Scientist: The target is a carrier domain-containing protein from Alphaproteobacteria: MDTYAAATELAYPEISEIFADVFQHAGPLTRGTSPEDVSRWDSLQHIALIRALETTFAVRLSMDEMMEIRSVGDIERVLGRHGV

The starting nanobody, numbered sequentially along the chain, is: QVQLQESGGGLVQPGGSLRLSCAASGFSDGIVILSWVRQAPGEGREWVSDIIVILNMIFYADSVKGRFTIARDNVKNTLYLLMDSLKSDDTAVYYCARKDVDLDGPPMTVTEHWGQGTQVTVSS

This is the structural model for those sequences.
Amino acid sequence: MDTYAAATELAYPEISEIFADVFQHAGPLTRGTSPEDVSRWDSLQHIALIRALETTFAVRLSMDEMMEIRSVGDIERVLGRHGV
Amino acid sequence: QVQLQESGGGLVQPGGSLRLSCAASGFSDGIVILSWVRQAPGEGREWVSDIIVILNMIFYADSVKGRFTIARDNVKNTLYLLMDSLKSDDTAVYYCARKDVDLDGPPMTVTEHWGQGTQVTVSS
């Protein structure tokens, strides 16, 4: 059986919808989910992810924050700093 | 105007190494992605690796992970592909490509530019 990570309650459930929309990824997410786990998480879709996060959470991410995002856990940490 | 010129291709034995170079020029207002893409005889183009320049974020195709390394010289505006442990199925024309991504309005827009390619042949 393929690895099924236990469903982790994310601080931001919207992230799952963003991953479905941006990456066509419907599988469960964990804080460790990264480009190695998501086949369509390539260079262009990384930029699309940033835009989707900014739109969904009404935030403006800095260049440093865009560089920081390498996993779902990174997304949660960055969003937490923006108080969303 | 964006211009891309590849060099460094050639004939190499299996297990060998090559370094490809792409001299890139041209102004950008947006986010730049620099890529290596290859095309084997009789096949479609296959993406190999790229870098989101401003973020220094690098991606590799599974077929080349651990064997190929993308690198960039900001001073010379040159993109490199360091190819190690070459196999016969790495034989292809290797293209340098650039995507200029503009985020200012919906939708996100992408402008693509391509070099003319450099031949890599892996043969015993």

Colleague: Every structure and effect on binding here comes from a prediction model, not from a laboratory measurement.

Scientist: What does M57P do in the binder's CDR2?

Colleague: It is predicted to weaken binding greatly. Met57 rests against target His46 and Arg70, whereas the proline variant cannot be placed reliably. Proline both shortens the side chain and constrains the backbone, and either could be responsible.

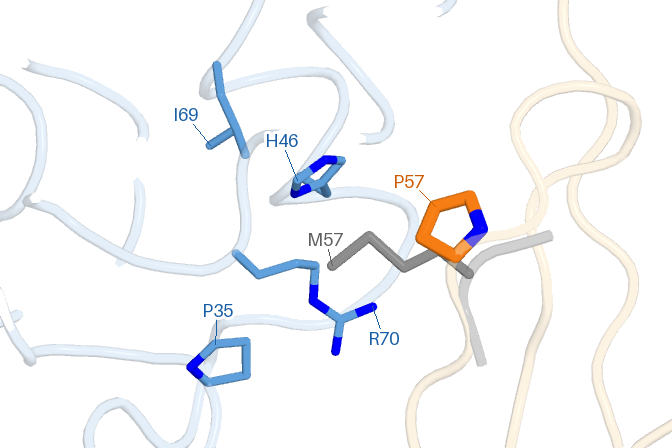
M57P is shown with target Pro35, His46, Ile69 and Arg70, with the old side chain gray, the new one orange and target residues blue. Here and below, any dashes link polar atoms that lie close in one sampled model; only those that persist from model to model count as bonds in the text.

Scientist: And I33Y/P106W/M108D, across CDR1 and CDR3?

Colleague: That is a far poorer predicted binder, with no dependable binding geometry. Binder Ile33 and Met108 both cover target Leu44 and Ile47, while Pro106 only grazes target Arg51. Added bulk or a charge on that hydrophobic patch could explain the loss.

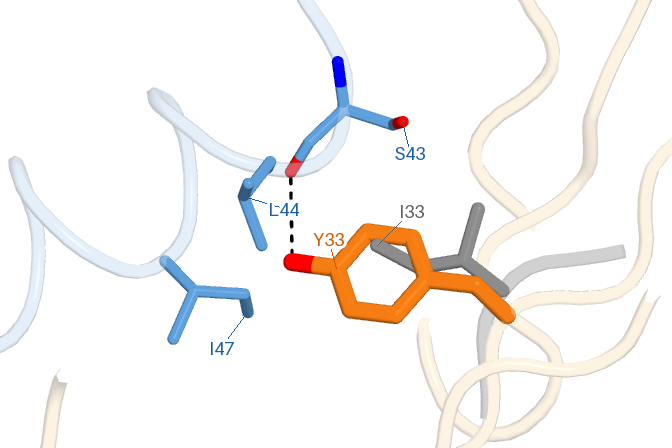
I33Y is shown with target Ser43, Leu44 and Ile47.

Scientist: How about I33M/D50N/P107Q?

Colleague: It comes out far behind in the prediction, and its placement is uncertain. Binder Ile33 contacts target Ser43, and Asp50 in CDR2 hydrogen-bonds to that serine; Pro107 is peripheral. The fit around the serine may be disturbed, but no single mutation can be blamed.

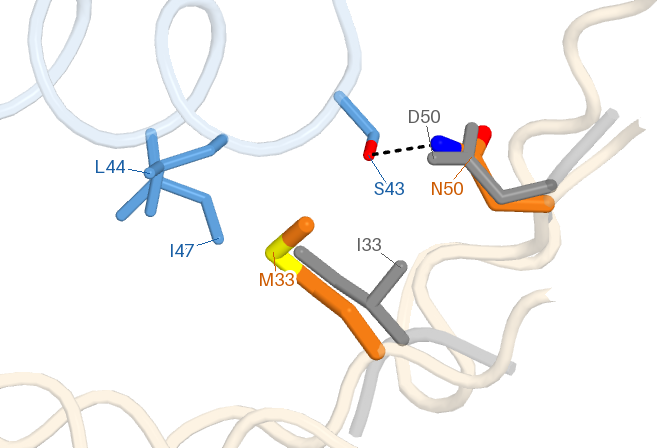
I33M/D50N is shown with target Ser43, Leu44 and Ile47.

Scientist: What happens with L103F/P106D in CDR3?

Colleague: The predicted effect is positive, and this becomes the parent sequence. Leu103 reached only target Ile47. Phe103 also meets target Ile50, Arg51, Glu54 and Met66, and makes a backbone hydrogen bond to Arg51. Binder Asp104 gains a salt bridge to target Arg60, while position 106 stays marginal. The ring plausibly covers more of the helical surface, though its contribution is not isolated.

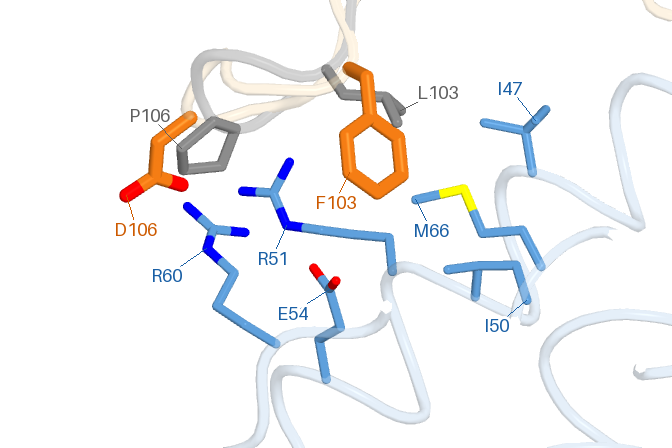
L103F/P106D is shown with target Ile47, Ile50, Arg51, Glu54, Arg60 and Met66.

Scientist: From there, what does I33D/D50N/D104E do?

Colleague: It is predicted to weaken binding sharply, leaving no trustworthy arrangement. It puts a charge where binder Ile33 met target Ser43 and Leu44, alters a hydrogen-bond partner of Ser43, and lengthens the side chain paired with target Arg60. Burying the new charge is one likely cost.

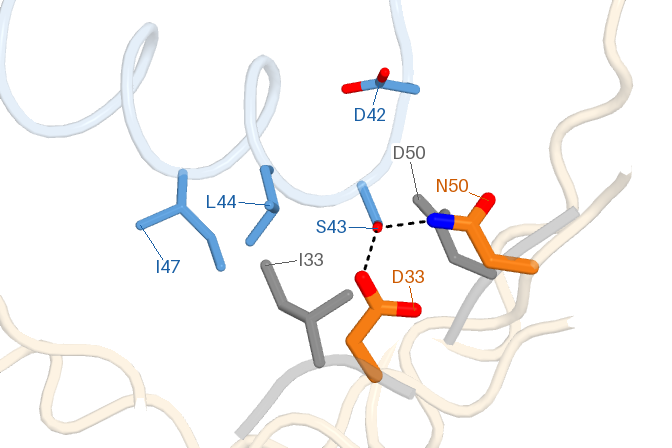
I33D/D50N is shown with target Asp42, Ser43, Leu44 and Ile47.

Scientist: And D50F/G105A?

Colleague: This step falls far behind in the prediction, with no reliable placement. Phenylalanine cannot reproduce the side-chain hydrogen bond from binder Asp50 to target Ser43. Alanine may also restrict CDR3 where Gly105 makes a backbone hydrogen bond to target Arg51.

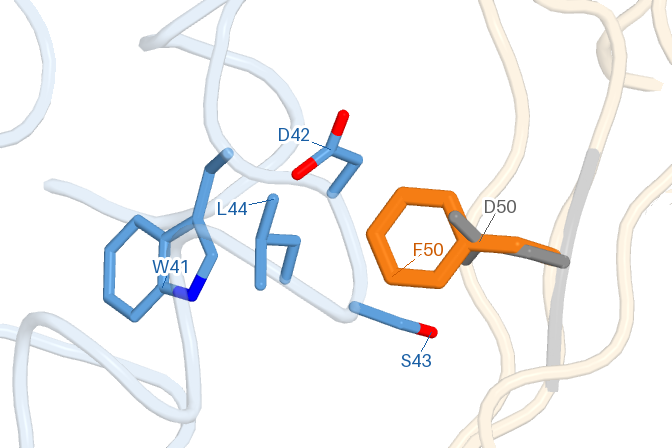
D50F is overlaid on the parent's pose, with target Trp41, Asp42, Ser43 and Leu44.

Scientist: What about I31F alone, in CDR1?

Colleague: It is a better predicted binder and becomes the parent sequence. Phe31 keeps the contact with target Ile47 and adds Met66, so the ring seems to bridge hydrophobic residues on two helices. Its neighbours adjust: binder Phe103 gives up target Met66, binder Met108 trades target Ile47 for Arg51, and the salt bridge to target Arg60 disappears, suggesting it is dispensable.

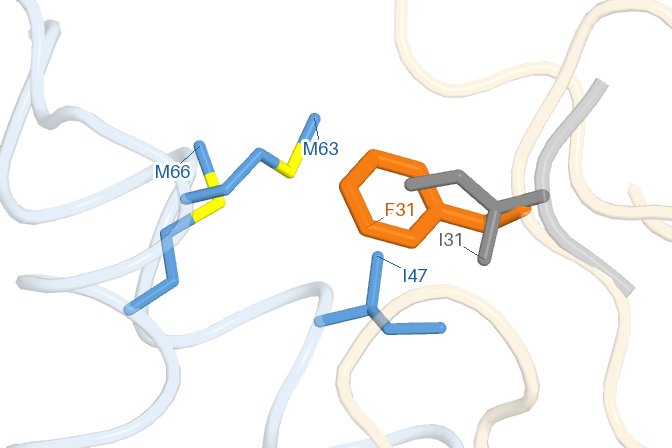
I31F is shown with target Ile47, Met63 and Met66.

Scientist: How does I52R/D104S fare?

Colleague: The predicted effect is strongly negative, and the complex is poorly defined. Ile52 in CDR2 sits against target Ser43, His46 and Ile47, where a long, charged arginine is probably hard to accommodate. Binder Asp104 now only skims target Arg51, making it the less likely cause.

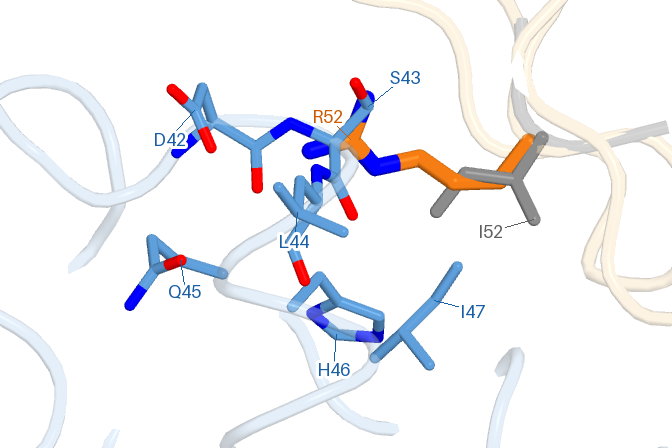
I52R is overlaid on the parent's pose, with target Asp42, Ser43, Leu44, Gln45, His46 and Ile47.

Scientist: What does D50Y do by itself?

Colleague: It gives a much poorer predicted binder that cannot be positioned with confidence. Binder Asp50 hydrogen-bonds to target Ser43. Tyrosine can hydrogen-bond too, but its hydroxyl lies beyond a bulky ring, so this position appears to need a short polar group.

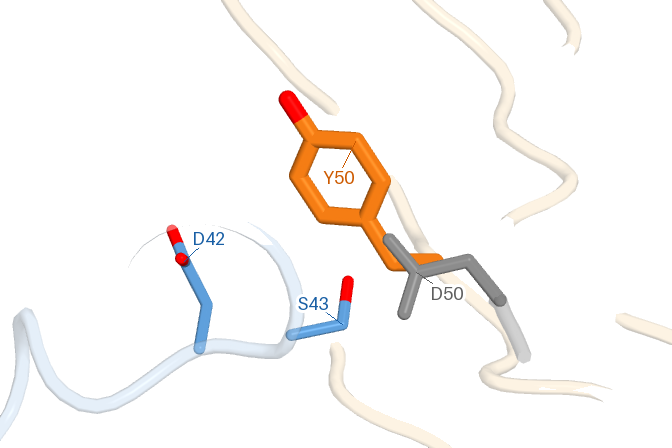
D50Y is shown with target Asp42 and Ser43.

Scientist: And F31W/M57N?

Colleague: It comes out about level in the prediction, so the parent sequence stays. Trp31 adds target Ile50 to Ile47 and Met66. Asn57 loses methionine's packing against target His46 and Arg70, only brushing His46 and Ile69, while binder Phe59 picks up the histidine. Gains and losses may cancel.

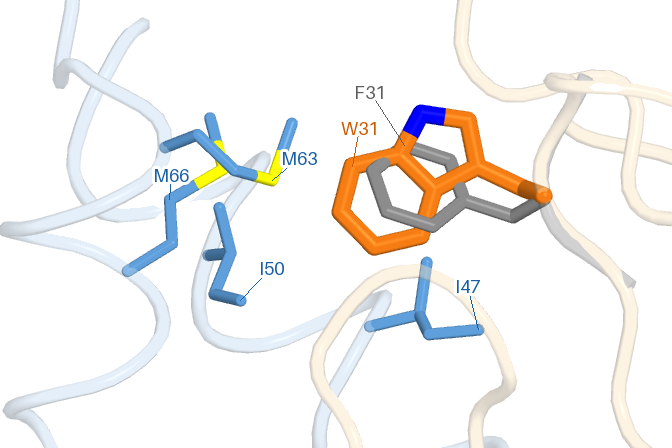
F31W is shown with target Ile47, Ile50, Met63 and Met66.

Scientist: What about I54V/I58A/K99R, across CDR2 and CDR3?

Colleague: This step is predicted to strengthen binding, and all three mutations enter the parent sequence. Lys99 had no consistent contact, but Arg99 hydrogen-bonds to target Ser43. Val54 retains target Met63, and position 58 still makes no lasting contact. Binder Leu55 gains a backbone hydrogen bond to target Arg70, while binder Phe59 and Met108 add target His46 and Ile47, respectively. A second partner for the serine is an attractive explanation, but the three effects are not separated here.

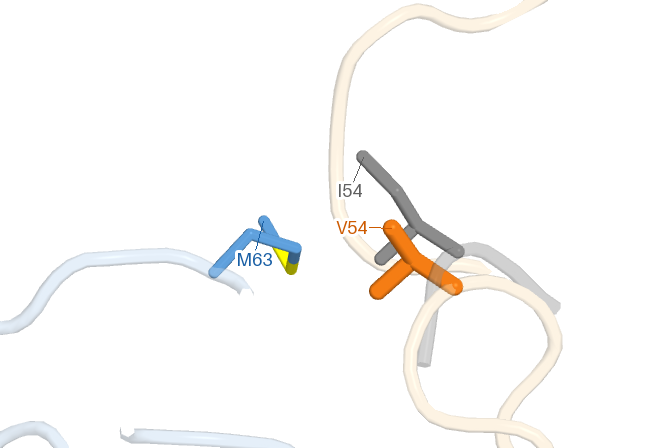
I54V is shown with target Met63.

Scientist: What follows from R99Y?

Colleague: It is a poorer predicted binder, so Arg99 stays. Tyr99 loses the hydrogen bond to target Ser43 and finds no stable replacement. Binder Leu55 loses its bond to target Arg70, and binder Asp50 sits near the like-charged target Asp42. This supports a role for the arginine, whose charge may also offset those acids.

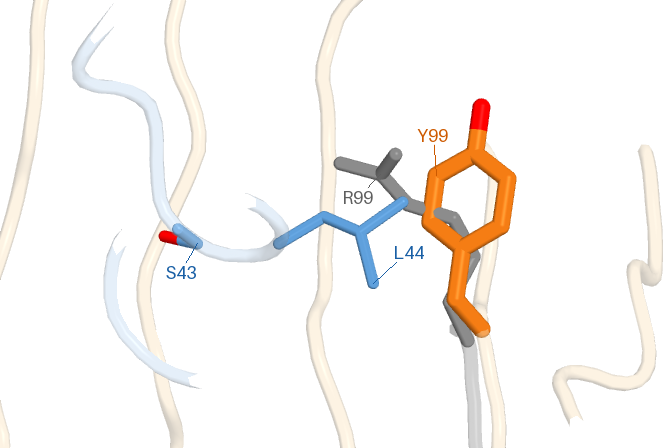
R99Y is shown with target Ser43 and Leu44.

Scientist: How about F31Y/F103R/M108I?

Colleague: It lands far behind in the prediction. Tyr31 keeps the same partners. Arg103 forms a salt bridge with target Glu54 and meets Met66, but abandons target Ile47, Ile50 and Arg51 and approaches the positive Arg60. Ile108 retains target Arg51 while losing Ile47 and Ala48. Even with binder Asp104 again paired to target Arg60, salt bridges apparently fail to repay the lost hydrophobic coverage.

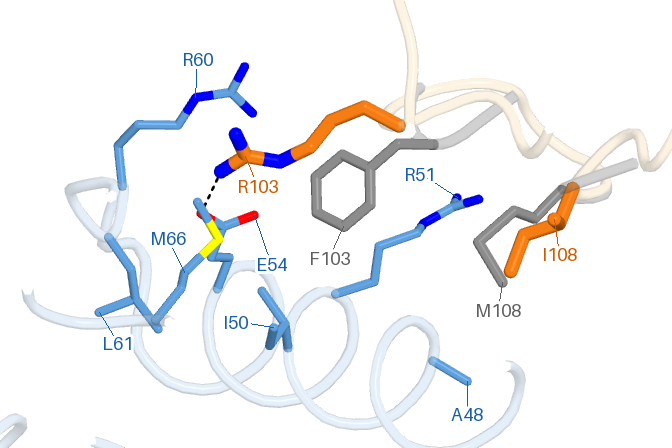
F103R/M108I is shown with target Ala48, Ile50, Arg51, Glu54, Arg60, Leu61 and Met66.

Scientist: And N56Y/V101L?

Colleague: The predicted effect is negative. Position 56 in CDR2 remains at the fringe, and Leu101 in CDR3 contacts target Leu44 and Ile47 as valine did. Binder Phe103 regains target Met66, but binder Met108 and Val110 lose target Ala48 and Leu44, respectively. The larger leucine may nudge its neighbours away.

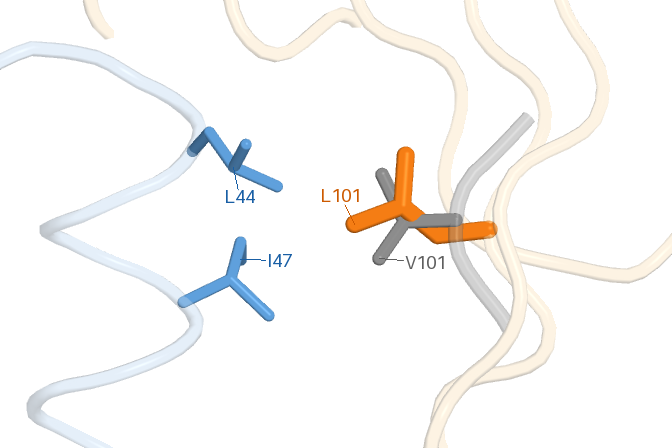
V101L is shown with target Leu44 and Ile47.

Scientist: What does I52L/N56W/D102Y do?

Colleague: It is predicted to weaken binding greatly. Leu52 keeps target Ile47 and makes a backbone hydrogen bond to Ser43, but no longer nestles against Ser43 and His46. Binder Arg99 and Leu55 lose their hydrogen bonds, while Trp56 and Tyr102 offer little contact. Different branching at position 52 might unsettle the core, although the other mutations could contribute.

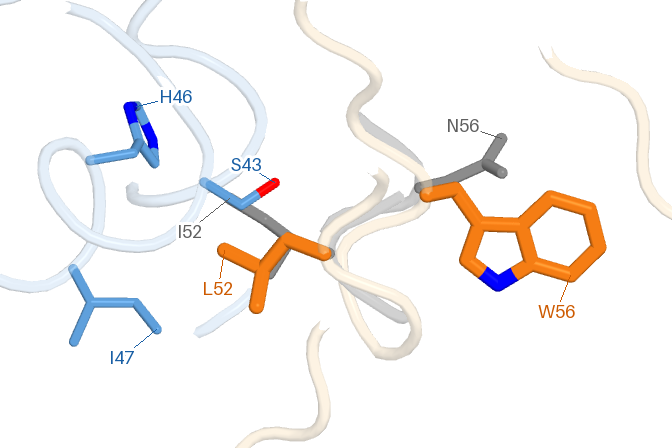
I52L/N56W is shown with target Ser43, His46 and Ile47.

Scientist: And I52F/M57Y?

Colleague: That is a far poorer predicted binder. Tyr57 keeps methionine's partners and adds hydrogen bonds to target Arg70 and the backbone of target Met67. Yet Phe52, like leucine, loses packing against target Ser43 and His46, and the hydrogen bonds from binder Arg99 and Leu55 vanish again. The repetition points toward position 52 without proving it.

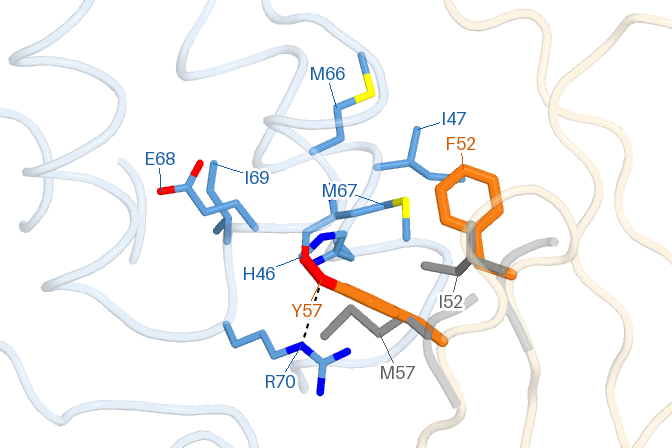
I52F/M57Y is shown with target His46, Ile47, Met66, Met67, Glu68, Ile69 and Arg70.

Scientist: Which design is best overall?

Colleague: The one carrying I31F/I54V/I58A/K99R/L103F/P106D, a far better predicted binder than the start, with a confidently modelled interface: QVQLQESGGGLVQPGGSLRLSCAASGFSDGFVILSWVRQAPGEGREWVSDIIVVLNMAFYADSVKGRFTIARDNVKNTLYLLMDSLKSDDTAVYYCARRDVDFDGDPMTVTEHWGQGTQVTVSS

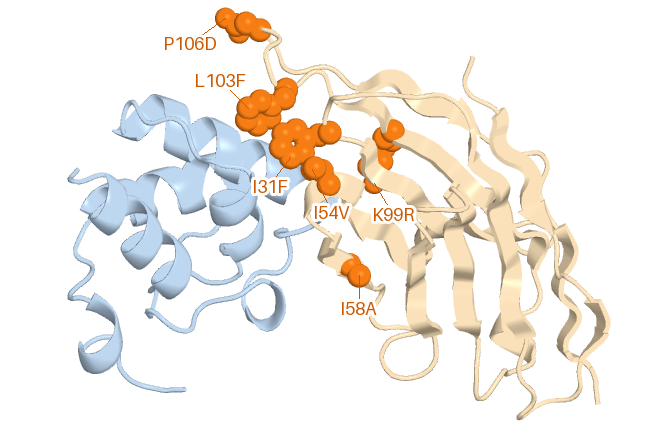
The whole final complex shows the target in pale blue and the binder in pale orange, with side chains that differ from the start as orange spheres.

Scientist: So what does this target want from a binder?

Colleague: The predictions favor broad hydrophobic coverage centred on target Ile47. Aromatic rings at binder positions 31 and 103 extend it toward target Met66 and Ile50, while binder Ile33, Val101, Met108 and Val110 supply nonpolar side chains around target Leu44, Ile47 and Ala48. In CDR2, Val54 and Leu55 cover the target's methionines, Met57 and Phe59 meet target His46, and isoleucine is the favored shape at 52.

They also favor precise polar contacts: binder Asp50 and Arg99 to target Ser43, plus backbone hydrogen bonds from binder Phe103 and Gly105 to target Arg51 and from binder Leu55 to target Arg70.

In the binder, they argue against aromatic rings at 50, tyrosine at 99 and proline at 57. Less directly, since those mutations come in groups, they disfavor replacing Ile52 or putting charges at 33, 103 or 108. Extra salt bridges and hydrogen bonds at the edge are not predicted to make up for a disturbed core.